Student: The target is the HeH/LEM domain-containing protein from Variovorax: MELVEVEILTQTITQRYGVLSQGDILRTDAAFARHLVKESFSGKYVNPKDDVEPTTDTVADGPKPSDGLTVTELKAALEGKGIPIPEGAKKPDLVALLDGAA

The starting minibinder is: SPPPITVKDLADMLQKIVDKVAKDPKATDKDFVKDVVKVRNEYNKSLEEHGEPRSDEGEKAFDKANLENRAIMKNR

The predicted pose of the binder on its target:
Amino acid sequence: MELVEVEILTQTITQRYGVLSQGDILRTDAAFARHLVKESFSGKYVNPKDDVEPTTDTVADGPKPSDGLTVTELKAALEGKGIPIPEGAKKPDLVALLDGAA
Amino acid sequence: SPPPITVKDLADMLQKIVDKVAKDPKATDKDFVKDVVKVRNEYNKSLEEHGEPRSDEGEKAFDKANLENRAIMKNR
């Protein structure tokens, strides 16, 4: 639940915050910050570490069994379900197998 | 009580503001902001009166209007 800081680069009117002016610093949740930076093109992250794509490795528990799991964790989950792991399987293959088993 | 303002209604209201800006070469960013803020206040009031949450779709409607206005002003 950590807040993210966004510097507003151009005036934008948001439903949530109303008018945001160039130079404003907004602290908000990660999803809204990503919205401002990546979708509305109105701001930039104050802390460059926050400028990351959402990944399954960093997302909280999602509805999919594969969300946020590494290759090692995917393999363990498949083994726990009794699903054989094909030789040479890549992460997308493991994701598909685990999500299909759900 | 009045019916809720839907996201479609919101998008239509915002599109009318953008169209007005496009038709009037003397329209300013200040005029655009004033009109959009009014729509925002009406929409937020509707959500509150009907107990409805804010949504990503609502924010995207404002994004579209902001981006279109920027494009119009850039070409002047």

All structures and binding effects here are computational predictions, with no experimental measurement behind them.

What does R40T do?

Tutor: The variant ranks worse than the starting design. In binder helix 2, Arg40 hydrogen-bonds to the target backbone at Thr14, Gln15 and Arg16, and lies against Gln15 and Gly18. Threonine only grazes this loop, probably because it is too short to reach those backbone groups.

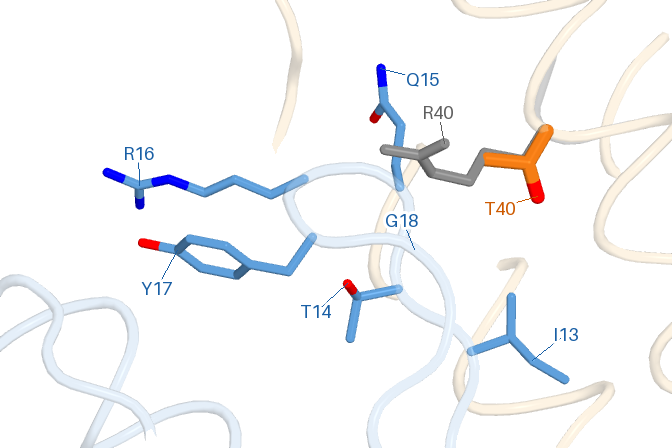
R40T near the target's Thr14, Gln15, Arg16 and Gly18, with the old side chain gray, the new one orange and target residues blue. Dashes in these pictures mark polar contacts in a single prediction; only those that persist from model to model count as bonds in the text.

Student: What about V36L+R54E?

Tutor: It ranks about level, so the starting design remains the incumbent. Leu36, in helix 2, meets the target's Ile13 just as valine did. In the binder's loop, Glu54 replaces an arginine close to the target's like-charged Arg16 and forms a salt bridge with it. That sounds favorable, yet the pair brings no net gain, and their separate effects are unknown.

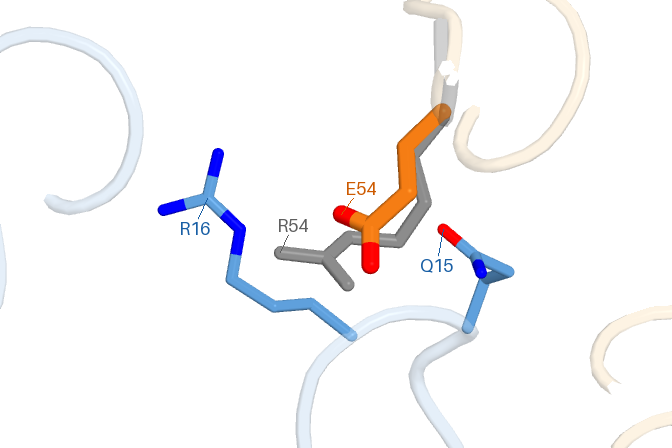
R54E beside the target's Gln15 and Arg16.

Student: And E59A, in helix 3?

Tutor: It is less likely to bind, by the model. Glu59 hydrogen-bonds to the target backbone at Gln15 and Arg16 and rests against Gln15 and the target's Phe32. Alanine only brushes Gln15, which suggests that the carboxylate and its reach matter.

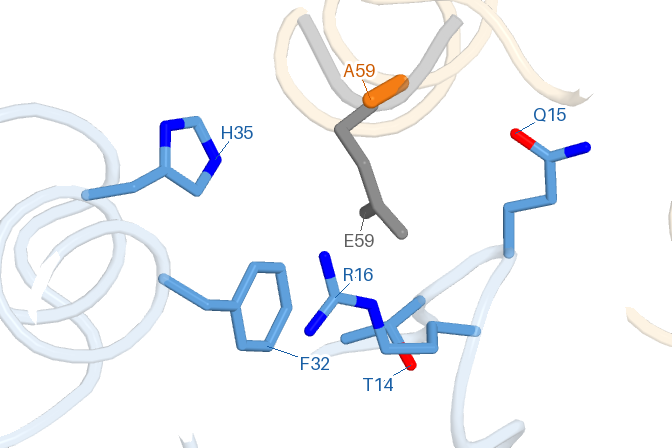
E59A with the target's Gln15, Arg16 and Phe32.

Student: How does D12K fare?

Tutor: The ranking is essentially unchanged. Neither aspartate nor lysine at this helix 1 position keeps contact with the target, which may be why reversing the charge is tolerated.

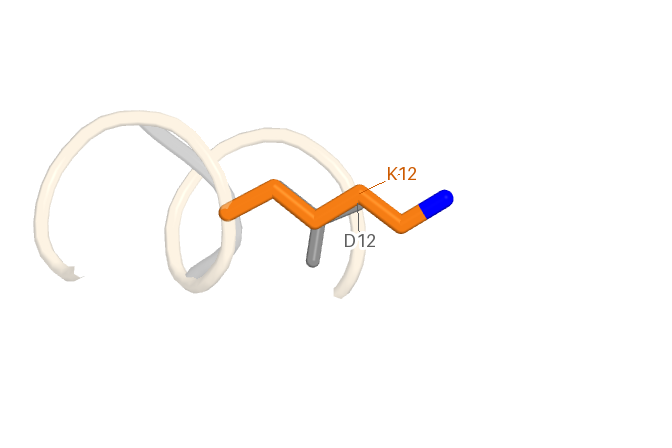
D12K, with no target residue near enough to draw.

Student: What comes of D29Q+D63L?

Tutor: This variant ranks better and becomes the incumbent. In helix 2, Gln29 hydrogen-bonds to the target's Gln11, which aspartate hardly reached. In helix 3, Leu63 gives up aspartate's hydrogen bond to the target's His35 but still nestles against His35 and Ser40, without placing a negative charge near Glu39. The binder's Glu59 also gains a salt bridge to the target's Arg16, although some hydrogen bonds elsewhere disappear. Either mutation, or both, could account for the gain.

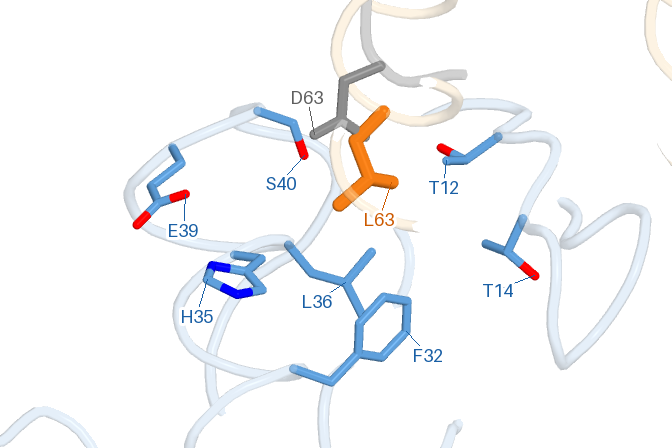
D63L among the target's His35, Glu39 and Ser40.

Student: What happens with D56I?

Tutor: It ranks worse than the incumbent. Asp56, in helix 3, hydrogen-bonds to the target's His35, whereas isoleucine scarcely meets it. The binder's Arg70 also loses its bond to the target's Thr12. In this setting, polar contacts seem to be surrendered with little packing in return.

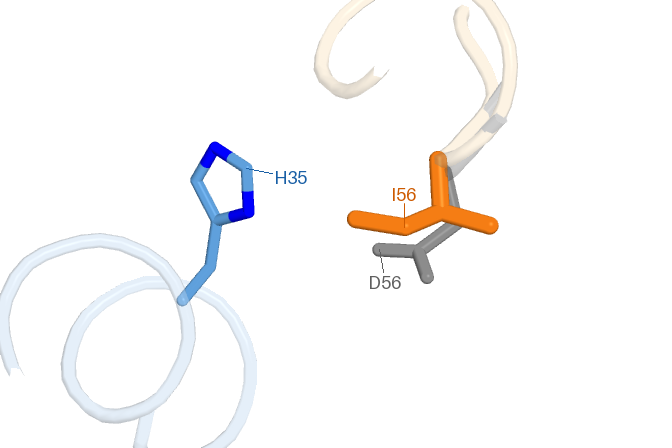
D56I next to the target's His35.

Student: How about R40L+L63D?

Tutor: By the model, the pair is less likely to bind. Leu40 touches the target's Gln15 but cannot make arginine's hydrogen bonds to the backbone. Asp63 regains its bond to the target's His35 but loses leucine's packing, and the salt bridge from the binder's Glu59 to Arg16 goes too. Both mutations could contribute.

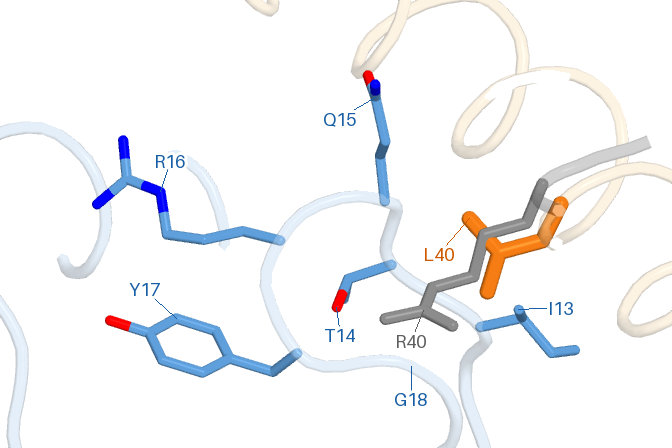
R40L beside the target's Thr14, Gln15 and Gly18.

Student: What does K38Y do in helix 2?

Tutor: It ranks far worse, and the model cannot place the binder reliably. Lys38 has no lasting contact with the target, so the contacts do not explain this result.

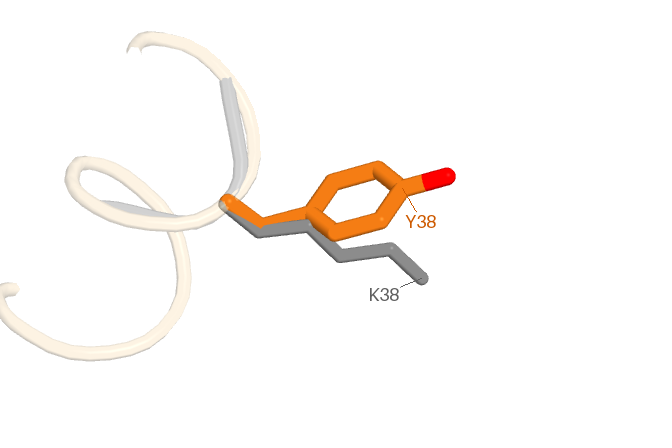
K38Y laid onto the incumbent's pose, with no target residue near enough to draw.

Student: And S55L+F62H?

Tutor: That variant is much less likely to bind, by the model, and has no dependable binding position. In the incumbent, loop residue Ser55 skims the target's Gln15, while Phe62 in helix 3 lies against it. A bulkier residue at 55 or a more polar ring at 62 might disturb this region, but I cannot separate them.

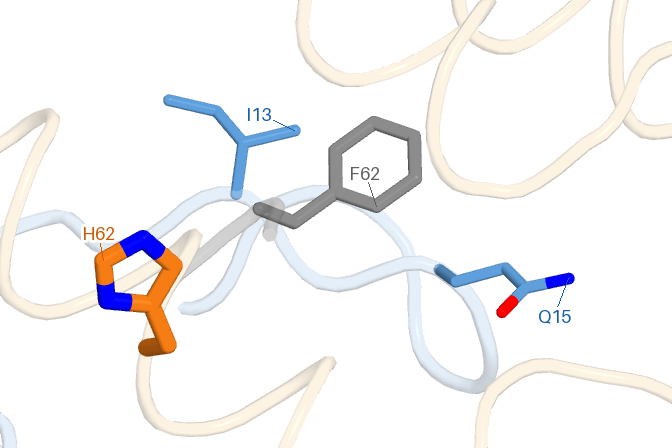
F62H laid onto the incumbent's pose, near the target's Ile13 and Gln15.

Student: Where does N41D land?

Tutor: About level with the incumbent. This helix 2 position neighbors the binder's Arg40, but neither asparagine nor aspartate here engages the target steadily.

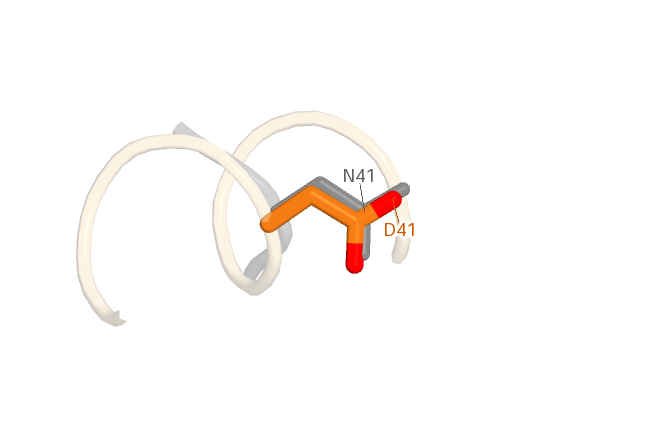
N41D, with no target residue close enough to show.

Student: What about R54N?

Tutor: It is more likely to bind, by the model, and takes over as the incumbent. Asn54 still contacts the target's Arg16, now without a like charge, and adds a hydrogen bond to Gln15. The binder's Asn44 also settles against Gln15, and Leu63 reaches the target's Phe32. Charge relief may be only part of it, since the variant with Glu54 gained nothing. The short amide's fit with Gln15 plausibly helps.

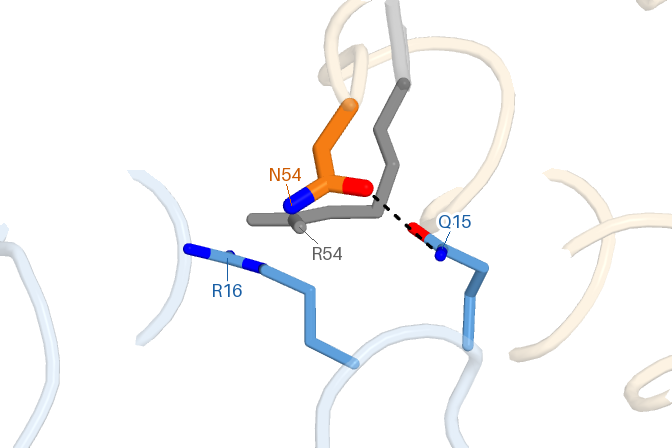
R54N with the target's Gln15 and Arg16.

Student: How does Y43L+L47N do?

Tutor: It ranks far worse. Both helix 2 positions keep their relationship to the target's Gln15, with 43 lying against it and 47 at its fringe. Their neighbors suffer, though: the binder's Asn44 loses its packing and backbone bond to Gln15, and Asn54 slips off Arg16. Tyr43, Leu47 or both may support the arrangement around this loop.

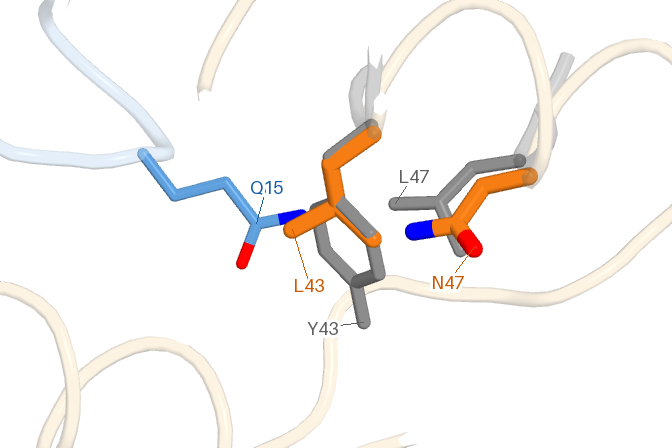
Y43L+L47N around the target's Gln15.

Student: What is the effect of R40Q?

Tutor: The model makes it much less likely to bind. Glutamine keeps a hydrogen bond to the target backbone at Gln15, but loses those at Thr14 and Arg16, along with the contact to Gly18. Polarity alone appears insufficient: arginine's length and broad guanidinium group let it span the loop.

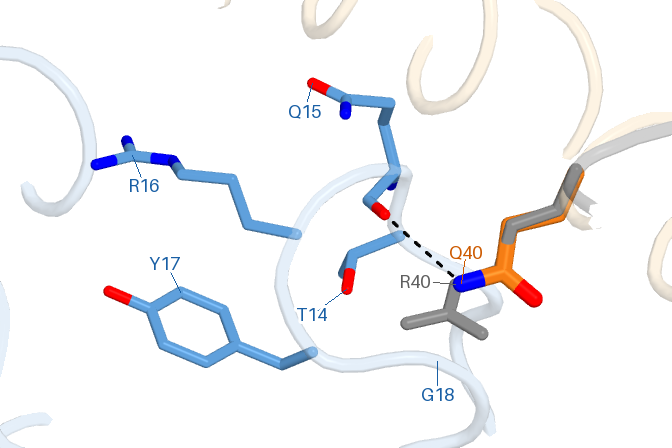
R40Q against the target's loop from Thr14 to Gly18.

Student: And L63M?

Tutor: Its ranking is far worse. Methionine keeps the target's His35 and Ser40 but touches Thr14 instead of Phe32. Elsewhere, the binder's Asn54, Lys60 and Arg70 lose contacts with Arg16, His35 and Thr12, respectively. Both side chains are hydrophobic, so I suspect shape, with the longer, unbranched methionine shifting the fit.

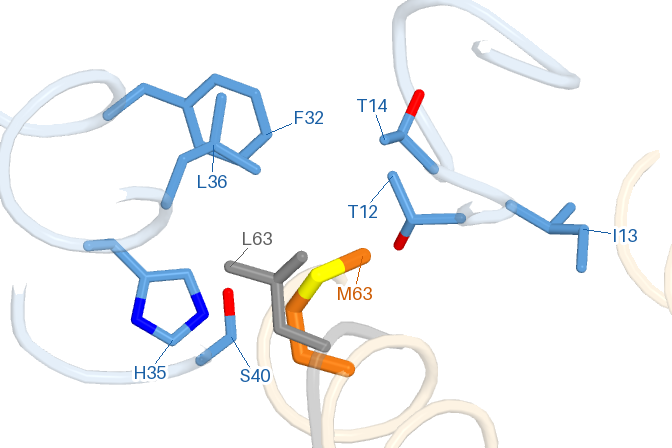
L63M among the target's Thr14, Phe32, His35 and Ser40.

Student: What does D56F give?

Tutor: No appreciable change in rank. In this incumbent, Asp56 only grazes the target's His35. Phenylalanine spreads across Ala31, Phe32 and His35 on the target helix, but the added contact brings no predicted benefit, so it is not carried forward.

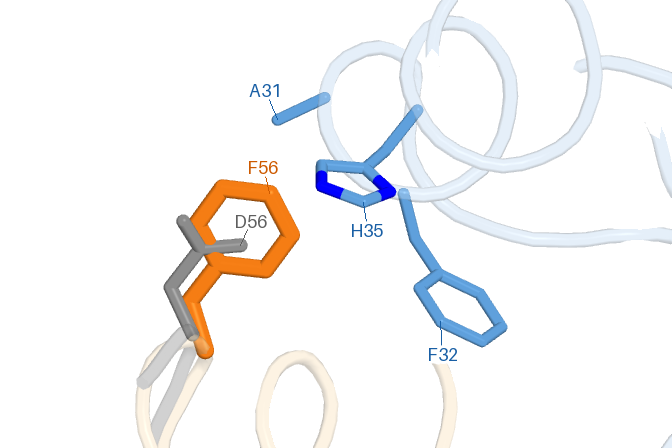
D56F beside the target's Ala31, Phe32 and His35.

Student: How does L63N compare?

Tutor: It is about as likely to bind, by the model, and Leu63 stays. Asparagine loses the target's Phe32 but keeps His35 and Ser40, adding hydrogen bonds to Ser40 and the Glu39 backbone. Other contacts shift, including loss of the binder's Glu59 salt bridge. The site seems to accept a neutral residue of roughly leucine's shape, even a polar one.

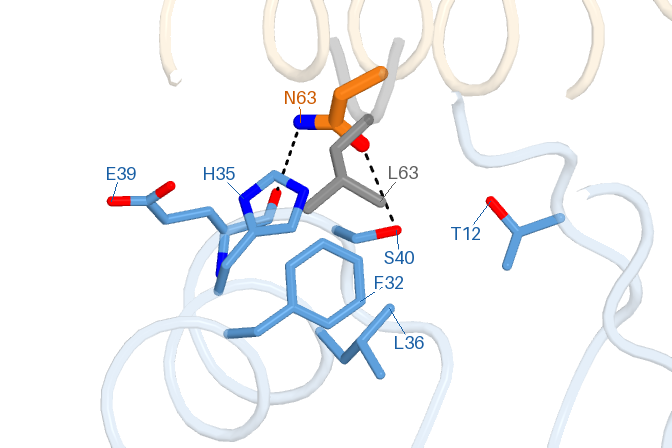
L63N with the target's Phe32, His35, Glu39 and Ser40.

Student: What about R40L+R70E?

Tutor: This variant ranks far worse. Leu40 again forfeits the bonds to the target backbone. In helix 3, Arg70 hydrogen-bonds to the target's Thr12 and Ser42 and to the backbone of Gln11 and Ser40, while glutamate keeps only the contact with Thr10. Both hydrogen-bond networks vanish together, so Arg70's share of the damage is unknown.

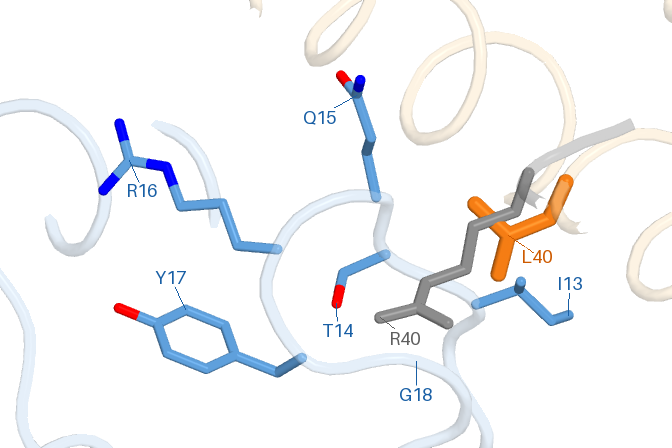
R40L near the target's Thr14, Gln15, Arg16 and Gly18.

Student: What does D56I do on the current incumbent?

Tutor: Here it ranks better and becomes the incumbent. Ile56 sits against the target's Phe32 and His35, where aspartate makes only glancing contact with His35.

The same mutation ranked worse earlier, and the backgrounds differ only by R54N. With Asn54 present, Asp56 has no hydrogen bond to lose, and isoleucine apparently can reach the target helix. Phenylalanine reached it without a gain, so side-chain shape probably matters too.

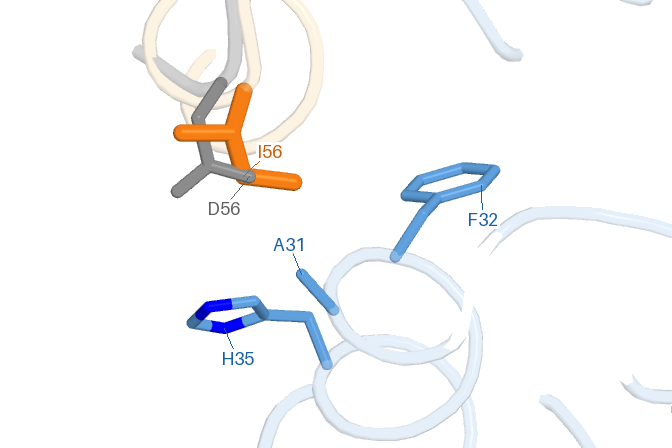
D56I beside the target's Ala31, Phe32 and His35.

Student: And N44D?

Tutor: It is far less likely to bind, by the model. Asn44, in helix 2, hydrogen-bonds to both the side chain and backbone of the target's Gln15. Aspartate keeps only the side-chain bond, and the binder's Arg40 loses its bond to the Arg16 backbone. The likely cause is that aspartate lacks the amide's hydrogen-bond donor.

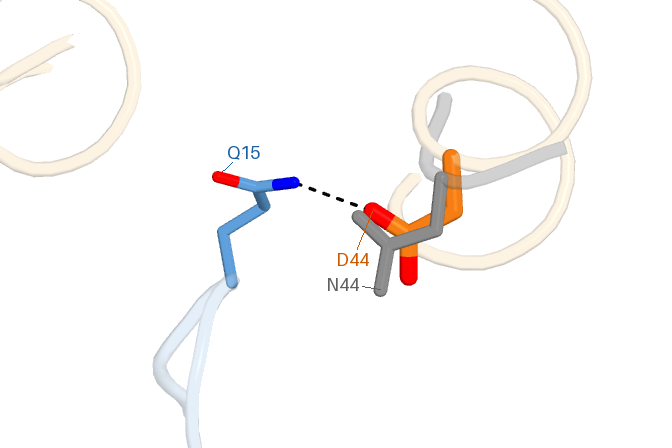
N44D next to the target's Gln15.

Student: Which design is best overall?

Tutor: The one carrying D29Q+R54N+D56I+D63L, which ranks far better than the start and has a confidently predicted interface: SPPPITVKDLADMLQKIVDKVAKDPKATQKDFVKDVVKVRNEYNKSLEEHGEPNSIEGEKAFLKANLENRAIMKNR

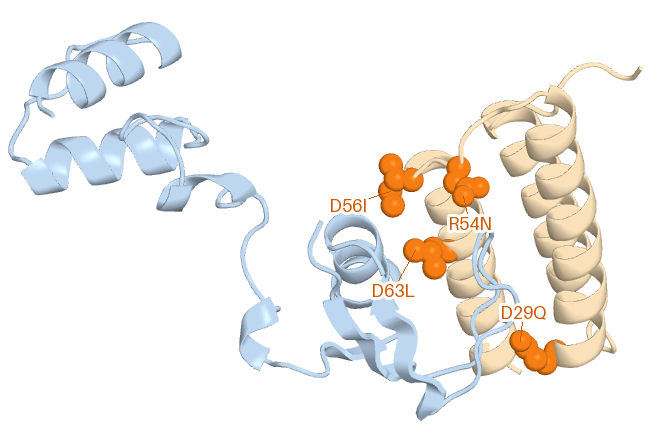
The final complex, with the target pale blue, the binder pale orange and side chains that differ from the start as orange spheres.

Student: So what does this target want from a binder?

Tutor: The predictions favor a binder that hydrogen-bonds to the target's loop backbone from Thr14 to Arg16. The binder's Arg40, Asn44 and Glu59 do this, and every replacement tried for them ranks worse. They call for a long guanidinium side chain, an amide and a far-reaching carboxylate, respectively. Neutral Asn54 complements them beside the target's Gln15 and Arg16.

Against the target helix around Phe32 and His35, the model prefers branched hydrophobic residues: Leu63, for which asparagine does about as well, and Ile56 once Asn54 is present.

The binder's Phe32, Val33 and Val36 cover the target's Ile13, Tyr43 and Phe62 lie against Gln15, Gln29 bonds to Gln11, and Arg70 links the target's two loops. These look worth keeping, although none is tested alone.

The predictions argue against shortening Arg40 or Glu59, or introducing aspartate at 44, methionine at 63 or tyrosine at 38. They also caution against assuming that an extra salt bridge or a larger contact patch will help, since the favored side chains are those that suit both the target and their own neighbors.